# Designing an antibody Fv against a KTSC domain-containing protein

The target was a KTSC domain-containing protein from Burkholderiaceae: MQPYRNVAGNSGVTAFEILRDGIRVRFADGRTYLYTYRESGRTHVEQMKQRARAGRGLSSYISQTHVPYADKTDRRHD

The starting Fv, numbered sequentially along each chain, was: VH: QVQLQQSGAELSKPGASVKMSCKASGYSFTYYAMHWIKQRPGQGLEWIGYIDPEVGYTEYNQNFKDKATLTADKSSSTAYMELSSLTSEDSAVYYCARLLNLWSYWGQGTTLTVSS VL: DIQLTQSPSSLAVSAGDNVTMSCKSSQSLLLFPFPKDLLAWYQQKPGQSPKLLIYWASTRASGVPDRFTGSGSGTDFTLTISRVQVEDLAIYYCHQRYSGETFGGGTKLEIK

This is the structural model for those sequences.
């Protein structure tokens, strides 16, 4: 995964991975969510990729649009 | 040892413009946004906006879109805020700040007095 | 357009008292799927810049004494200061980062 810039400084996202048909997003608690064209929709996935590359607005997009995820992984412990 | 050193106090007349500075040290200036915050005497804090120094992207509080202009100079690690068409309502302390989830770093503030 | 309403606007207590202050948001500040509220508390002592005390509603920033406790979720948030000390004289602001940046009007704490 590559680091998320978090330009404004307010995001809980720490890293992301661009996939052909999706995007994987890691949050500050260590959990990772997979968003795919099939489960999340192509429009949402592409909007998320743009925000991930820009380093701003990704967390707010997910939260405000209620993007469904395809899968999530185990929580990292602090 | 992150430090944000702001320029000195300003005394201005109504209708003028003023440009104040915020020099950053102790971190990679272009990697993080610089936020600006206004505090009128005896009043609370009001967010003005931020600039992404890497690309010059800005976001503003709607109340400040016609008042404030944020810029940055990468080579000097300095952020700037210009306030135009000054009125007595612009008399305040202005802070620059690097706001993160886990930490915040604030400049010492620049006092602007607008008097006739 | 998120508004934060703090109460009370001021209070005066004796050293050693416990105090509680409120911050109410016009909208939920809870993120999904990362369930943290984007609400912070700042302390501003006389003549000083604001200092971060609490982020994500209840997490203390580094170096902040454990007598400062943040609680609440969604729209209703509370800052509690146990066994208030003289150096706690300050104005306390809540701050939201969910959509834009908004500060509450502040609660001024005075020590009798």
């Amino acid at each position: 995964m590559q680091p998320y810039r978090n330009v404004a400084g307010n995001s809980g996202v720490t890293a992301f991975e661009i996939l052909r048909d999706g995007i994987r997003v890691r949050f500050a608690d260590g959990r990772t969510y997979l968003y795919t064209y099939r489960e999340s929709g192509r429009t949402h996935v592409e909007q998320m990729k743009q925000r991930a590359r820009a380093g701003r607005g990704l967390s707010s997009y997910i939260s405000q649009t209620h993007v469904p995820y395809a899968d999530k992984t185990d929580r990292r412990h602090d | 040892q992150v430090q944000l050193q702001q320029s000195g106090a300003e005394l201005s007349k109504p209708g003028a413009s003023v440009k104040m500075s915020c020099k950053a040290s102790g971190y990679s200036f272009t990697y993080y946004a610089m936020h600006w915050i206004k505090q009128r005497p005896g009043q609370g804090l009001e967010w003005i906006g931020y600039i992404d120094p890497e690309v010059g992207y800005t976001e503003y509080n709607q109340n400040f879109k016609d008042k404030a202009t944020l810029t940055a100079d990468k080579s000097s690690s300095t952020a700037y805020m210009e306030l135009s068409s000054l009125t007595s309502e612009d008399s305040a302390v202005y802070y620059c700040a690097r706001l993160l989830n886990l930490w915040s770093y604030w400049g010492q503030g620049t006092t602007l007095t607008v008097s006739s | 357009d998120i508004q934060l309403t703090q109460s009370p606007s001021s209070l005066a207590v004796s050293a050693g008292d416990n105090v509680t202050m409120s911050c109410k948001s016009s909208q939920s500040l809870l993120l999904f799927p990362f369930p943290k509220d984007l609400l912070a508390w700042y302390q501003q002592k006389p003549g000083q810049s604001p200092k971060l005390l609490i982020y994500w509603a209840s997490t203390r920033a580094s170096g902040v004494p454990d007598r400062f406790t943040g609680s609440g979720s969604g729209t209703d948030f509370t800052l509690t200061i146990s066994r208030v000390q003289v150096e706690d004289l300050a104005i306390y602001y809540c701050h939201q980062r969910y959509s834009g940046e908004t500060f509450g009007g502040g609660t001024k704490l005075e020590i009798k």

Every structure and every effect on binding described here came from computation, and none was measured.

1. The first candidate, VH Y32I in CDR-H1, left predicted binding about the same. The tyrosine had only grazed target V7, and the isoleucine brushed R5, N6 and V7 without settling against any of them. The starting design remained the best so far.

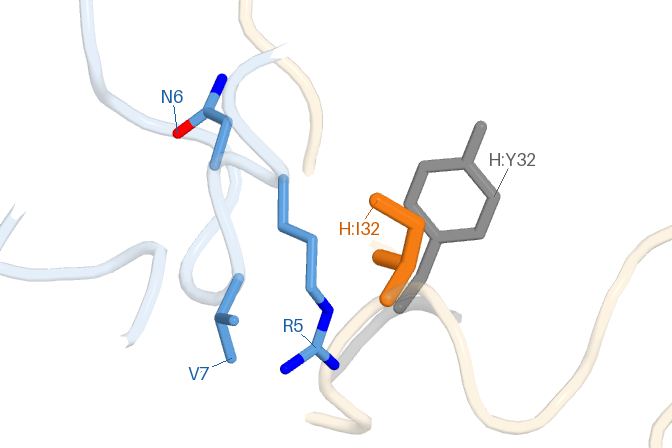
VH Y32I near target R5, N6 and V7, with the old side chain in gray, the new one in orange and target residues in blue. Throughout, dashed lines are the polar contacts of just the one model drawn; some don't hold up in repeat predictions, and the text doesn't count them.

2. VL Y98T, in CDR-L3, also made no real difference to the prediction. The tyrosine had hydrogen-bonded to target S63 and rested against Q64, while the shorter threonine made no lasting contact. VL L31 now leaned on target S59 and S63, which may have compensated. The mutation was not kept.

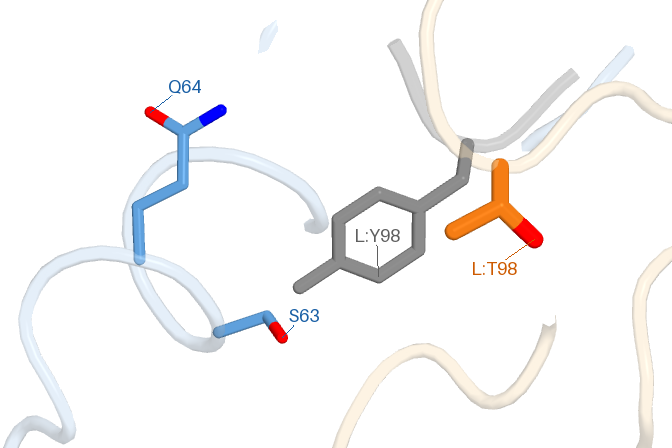
VL Y98T with target S63 and Q64.

3. Pairing VL F32Y in CDR-L1 with VL R97M in CDR-L3 came out level in the prediction. The tyrosine kept the hydrogen bond from its backbone to target S63 and added contact with I62 and H66. The methionine held on to target N10 but could not reproduce the arginine's hydrogen bonds to the backbone of A8 and G9. A gain and a loss may have cancelled, or both mutations may have mattered little. Neither was retained.

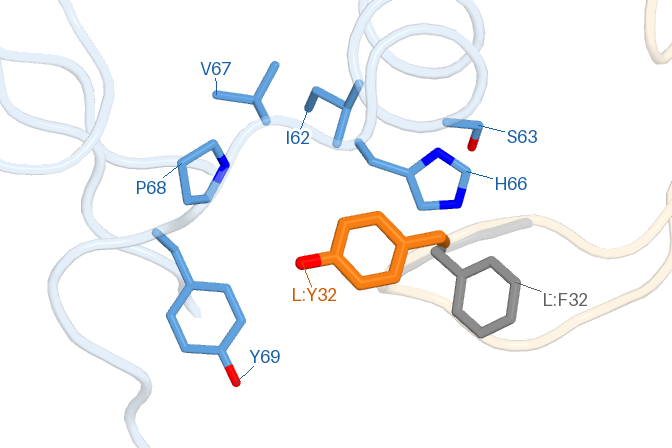
VL F32Y with target I62, S63, H66 and Y69.

4. With VH Y32E, predicted binding was again essentially unchanged. Like the tyrosine, the glutamate only skimmed target V7, suggesting that this position lay too far to the side for the new charge to matter. The starting design stayed in place.

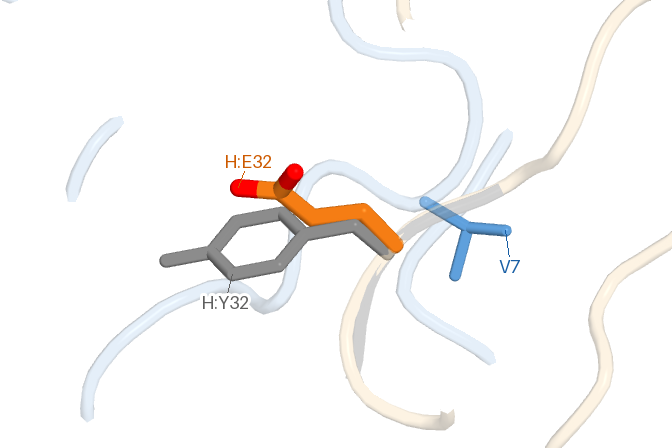
VH Y32E beside target V7.

5. VH L100R in CDR-H3, combined with VL F32Y, produced a predicted gain. The leucine had hardly reached target G9, whereas the longer, polar arginine lay against N6 and G9 and hydrogen-bonded to the N6 backbone. The tyrosine preserved its backbone bond to target S63 and pressed against S63 and H66. Either mutation could have been responsible, and both went forward in the best design so far.

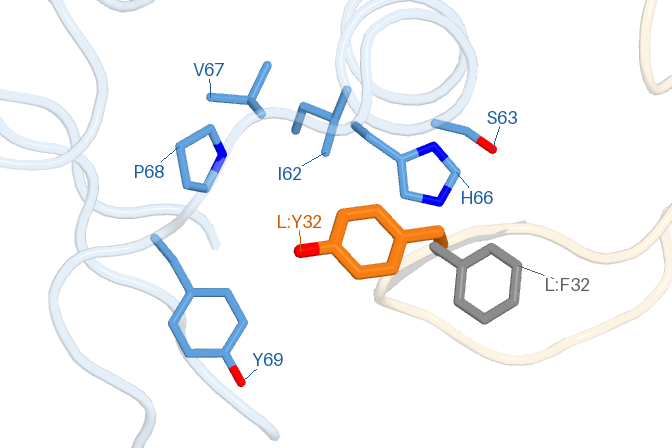
VL F32Y alongside target I62, S63, H66 and Y69.

6. Adding VL L31M in CDR-L1 brought a further predicted gain. The leucine had made only glancing contact with S59 and S63 on a target helix, and the methionine settled against both. Its longer, unbranched side chain probably followed the helix surface more closely. Although VH N101 lost a hydrogen bond to the backbone of target S11, this candidate became the best design so far.

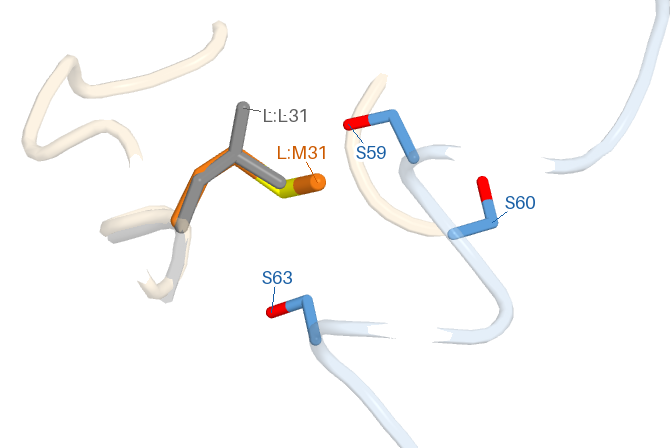
VL L31M with target S59, S60 and S63.

7. The candidate carrying VH Y32N and VL R97Y came out far behind in the prediction. The asparagine gained a hydrogen bond to the backbone of target N6, but VH R100 lost its bonds to the backbone of R5 and N6. The tyrosine still touched target N10, without the arginine's hydrogen bonds to A8, G9 and N10. Disturbing this target loop apparently outweighed new bonds from VL S99 to Q64 and VL E101 to N10. The blame could not be divided, and both mutations were dropped.

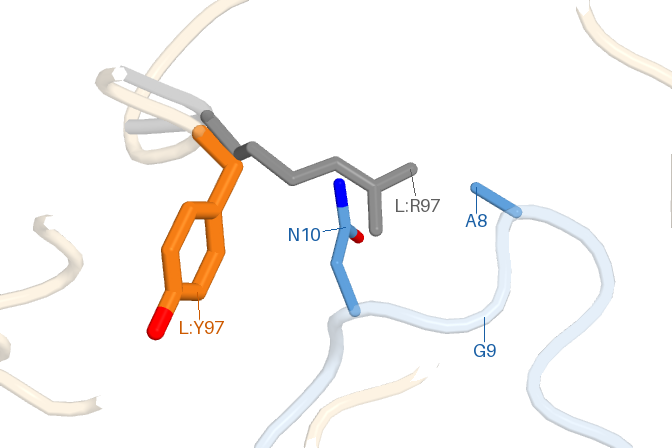
VL R97Y with target A8, G9 and N10.

8. VL F34I in CDR-L1, together with VL S99K in CDR-L3, gave a predicted loss. The phenylalanine had covered target G12, F27, A28 and D29, of which the isoleucine reached only F27 and D29. The lysine, like the serine before it, scarcely met target Q64. VL M31 and VL Y98 also lost their hold on the helix around target S63. The shrunken contact at VL 34 was a plausible cause, though not isolated here, and the pair was discarded.

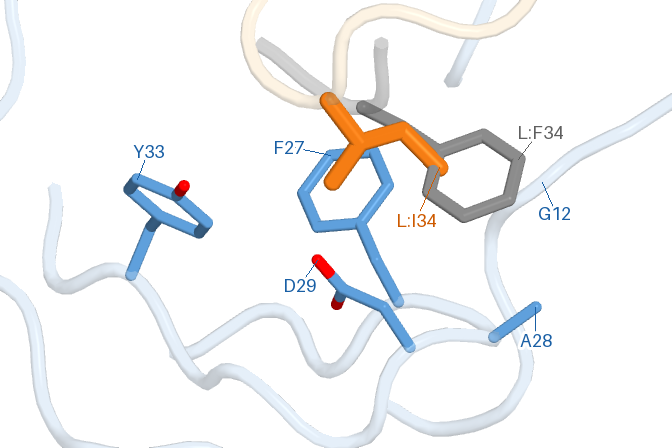
VL F34I with target G12, F27, A28 and D29.

9. On its own, VL F34L also fell behind in the prediction. The leucine stayed against target F27 and its backbone formed a hydrogen bond to target R31, but G12, A28 and D29 slipped out of reach. VL Y32 also lost target H66, and VL Y98 its bond to S63. Hydrophobicity alone seemed insufficient, as a branched side chain offers no broad, flat face. The phenylalanine stayed.

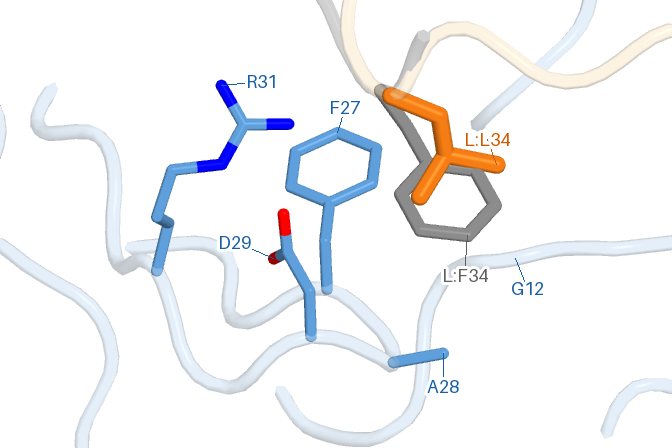
VL F34L with target G12, F27, A28, D29 and R31.

10. A large predicted loss followed VL R97N. The asparagine kept the contact and backbone hydrogen bond with target N10 but lost the bonds to the backbone of A8 and G9, and VL F34 came away from target D29. Methionine had given up the same bonds in candidate 3 without a net penalty, albeit with a second mutation and in an earlier design. A long, flexible side chain may therefore matter here as well as hydrogen bonding. The arginine was kept.

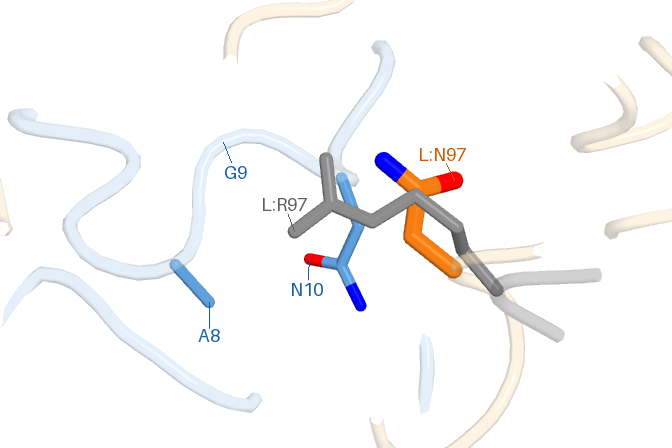
VL R97N with target A8, G9 and N10.

11. VH Y31E, in CDR-H1, neither helped nor hurt predicted binding. The tyrosine had lain against target R5 and hydrogen-bonded to it through its own backbone. The glutamate barely met R5 and formed no salt bridge, despite the opposite charges. A new bond from VL Y32 to the backbone of target V67 may have offset the lost contact. The best design so far was unchanged.

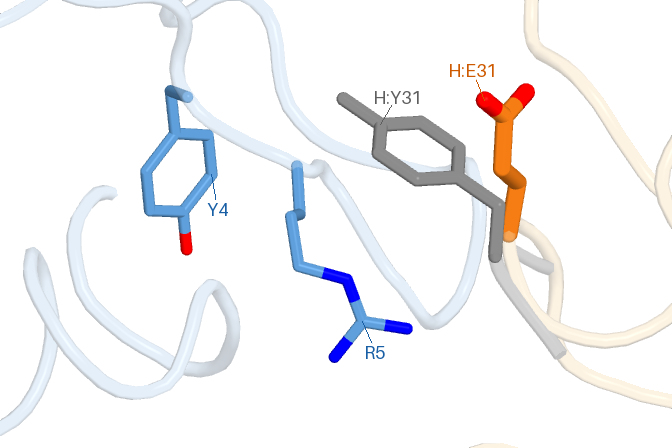
VH Y31E near target Y4 and R5.

12. Removing a side chain with VH R100G left the prediction about where it was. The arginine's contact with target N6 and its bonds to the R5 and N6 backbone vanished, and the glycine only grazed G9. Meanwhile VH N101 regained target N10 and S11, and VL Y32 bonded to the backbone of V67. The arginine thus looked replaceable, hinting that VL F32Y had contributed to the gain in candidate 5. With no improvement, VH R100 remained.

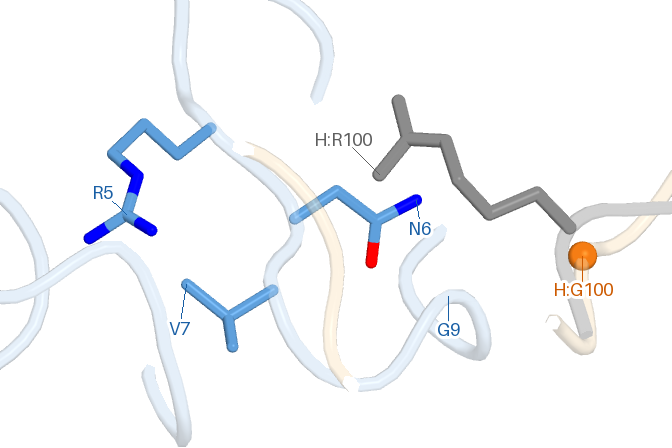
VH R100G with target R5, N6, V7 and G9.

13. VH Y31D with VL R97T came out behind in the prediction. The aspartate lost nearly all contact with target R5. The threonine stayed with target N10 but made no bonds to the backbone of A8 and G9. Since glutamate had been tolerated at VH 31 and asparagine had not at VL 97, the short threonine was the likelier cause. Neither mutation went forward.

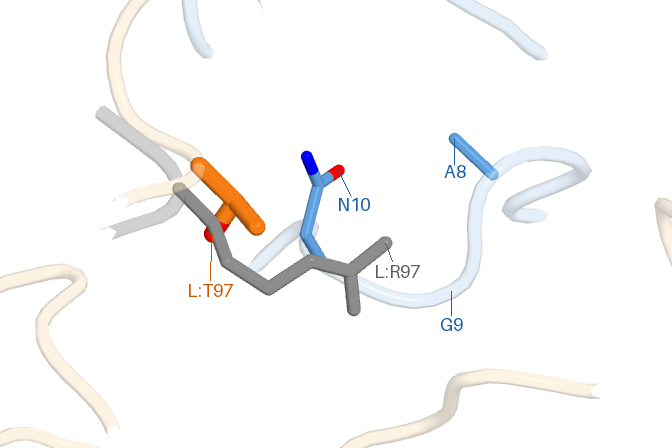
VL R97T with target A8, G9 and N10.

14. Combining VL F34Q and VL Y98Q led to a large predicted loss. At VL 34, the glutamine retained only target F27 from the patch the ring had covered. At VL 98, the hydrogen bond to target S63 faded to a faint contact, and VL M31 also left S59. The earlier tolerance of VL Y98T pointed toward VL F34Q as the main cost, without proving it. Both were set aside.

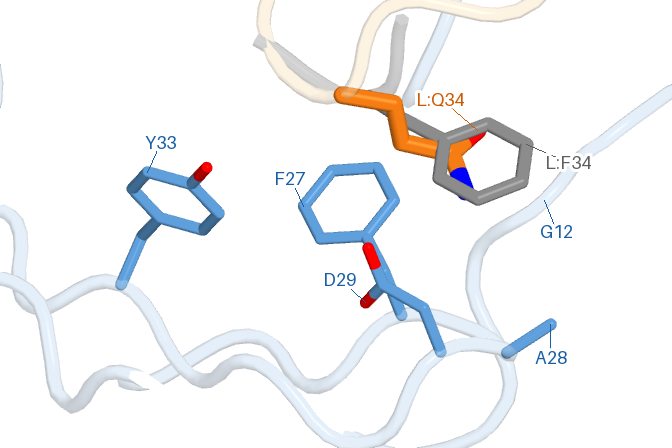
VL F34Q with target G12, F27, A28 and D29.

15. VL P33L, in CDR-L1, registered a predicted loss. The leucine kept the proline's contacts with target F27 and Y33 and even added I62. However, VL M31 and VL Y98 both lost touch with target S63. Proline restricts the backbone, so it may have been holding the loop in a shape that suited its neighbours. It was retained.

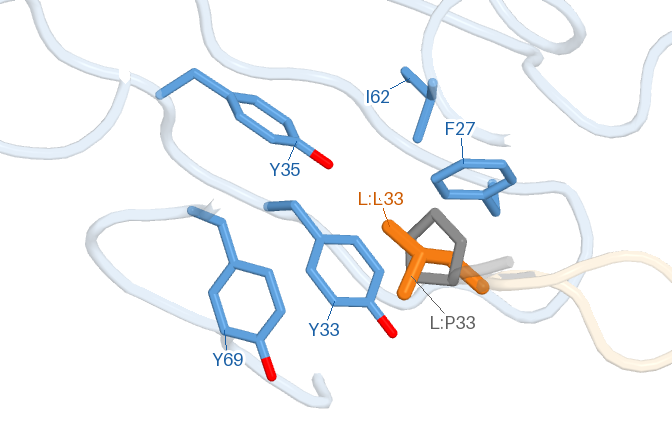
VL P33L with target F27, Y33 and I62.

16. VL F34H finished far behind in the prediction. The histidine touched target F27 and D29 and added a hydrogen bond to D29, but it lost G12 and A28, as every other replacement here had. Next to it, VL P33 lost target F27 and picked up Y69. A smaller, more polar ring was apparently a poor substitute on this patch, and the phenylalanine stayed.

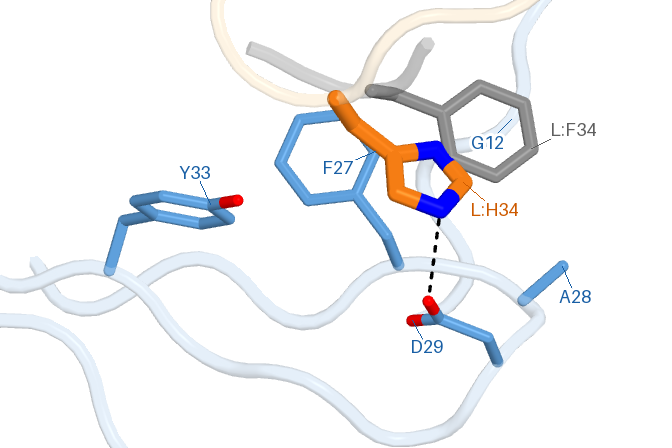
VL F34H with target G12, F27, A28 and D29.

17. VH Y50I in CDR-H2 and VL L38M in CDR-L1 together gave a predicted loss. The isoleucine sat against target A8 as the tyrosine had, and the methionine skirted target N10 as the leucine had. These contacts did not explain the result, and neither mutation was adopted.

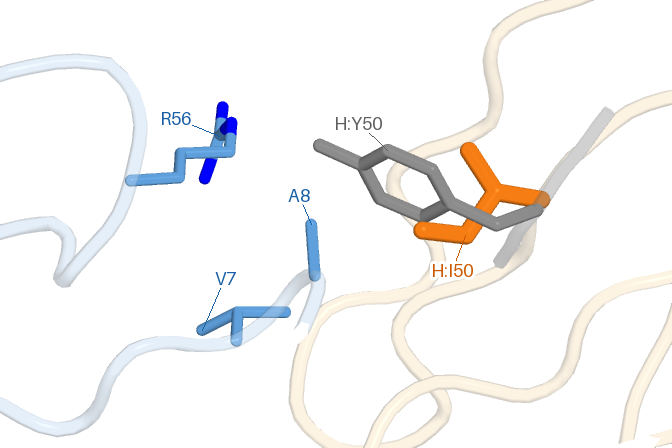
VH Y50I with target V7, A8 and R56.

18. VH Y57N, in CDR-H2, came out behind in the prediction. The tyrosine had rested against target R56, which the asparagine hardly reached. An aromatic face suits arginine's flat, positively charged end, and a new hydrogen bond from VH Y50 to R56 apparently did not make up for its removal. The tyrosine was kept.

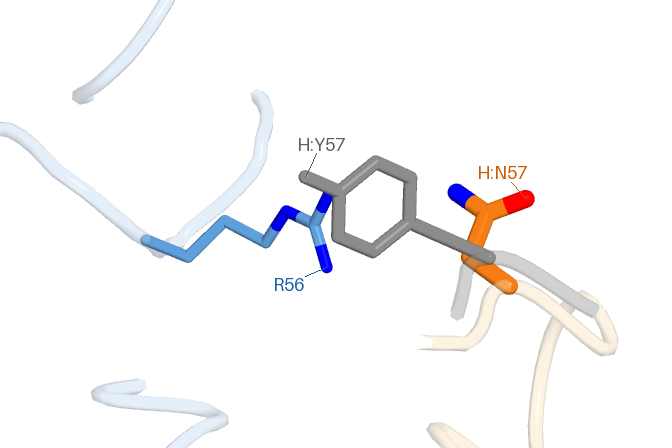
VH Y57N beside target R56.

The best design overall was candidate 6, carrying VH L100R, VL L31M and VL F32Y. It came out far ahead of the start in the prediction, with moderate confidence in the modelled interface.

Its sequence was: VH: QVQLQQSGAELSKPGASVKMSCKASGYSFTYYAMHWIKQRPGQGLEWIGYIDPEVGYTEYNQNFKDKATLTADKSSSTAYMELSSLTSEDSAVYYCARLRNLWSYWGQGTTLTVSS VL: DIQLTQSPSSLAVSAGDNVTMSCKSSQSLLMYPFPKDLLAWYQQKPGQSPKLLIYWASTRASGVPDRFTGSGSGTDFTLTISRVQVEDLAIYYCHQRYSGETFGGGTKLEIK

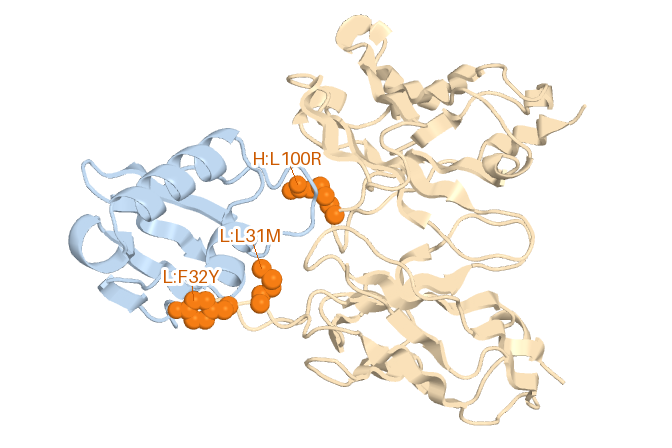
The final complex, with the target in pale blue, the binder in pale orange and the side chains that differ from the start as orange spheres.

For this target, the predictions favored a large, nonpolar ring at VL F34 to cover target G12, F27, A28 and D29, with a rigid proline at VL 33 against target F27 and Y33. Along the target's S59–S63 helix and nearby H66, they favored a flexible methionine at VL 31 and probably a tyrosine at VL 32, though the latter was never tested alone.

The target loop from R5 to N10 offered exposed backbone, and the predictions favored a long arginine at VL 97 to bond with it. VH T30, A33 and H35 also bonded to this loop, while VH D52 formed salt bridges with target R5 and R56, but none of these binder positions was varied. An aromatic side chain at VH 57 was preferred against target R56. VH 31, 32 and 100 and VL 98 each tolerated at least one substitution.

The predictions argued against branched or polar replacements at VL 34, short or aromatic ones at VL 97, and trading away VL P33 or VH Y57, even where the exchange brought a new contact or hydrogen bond.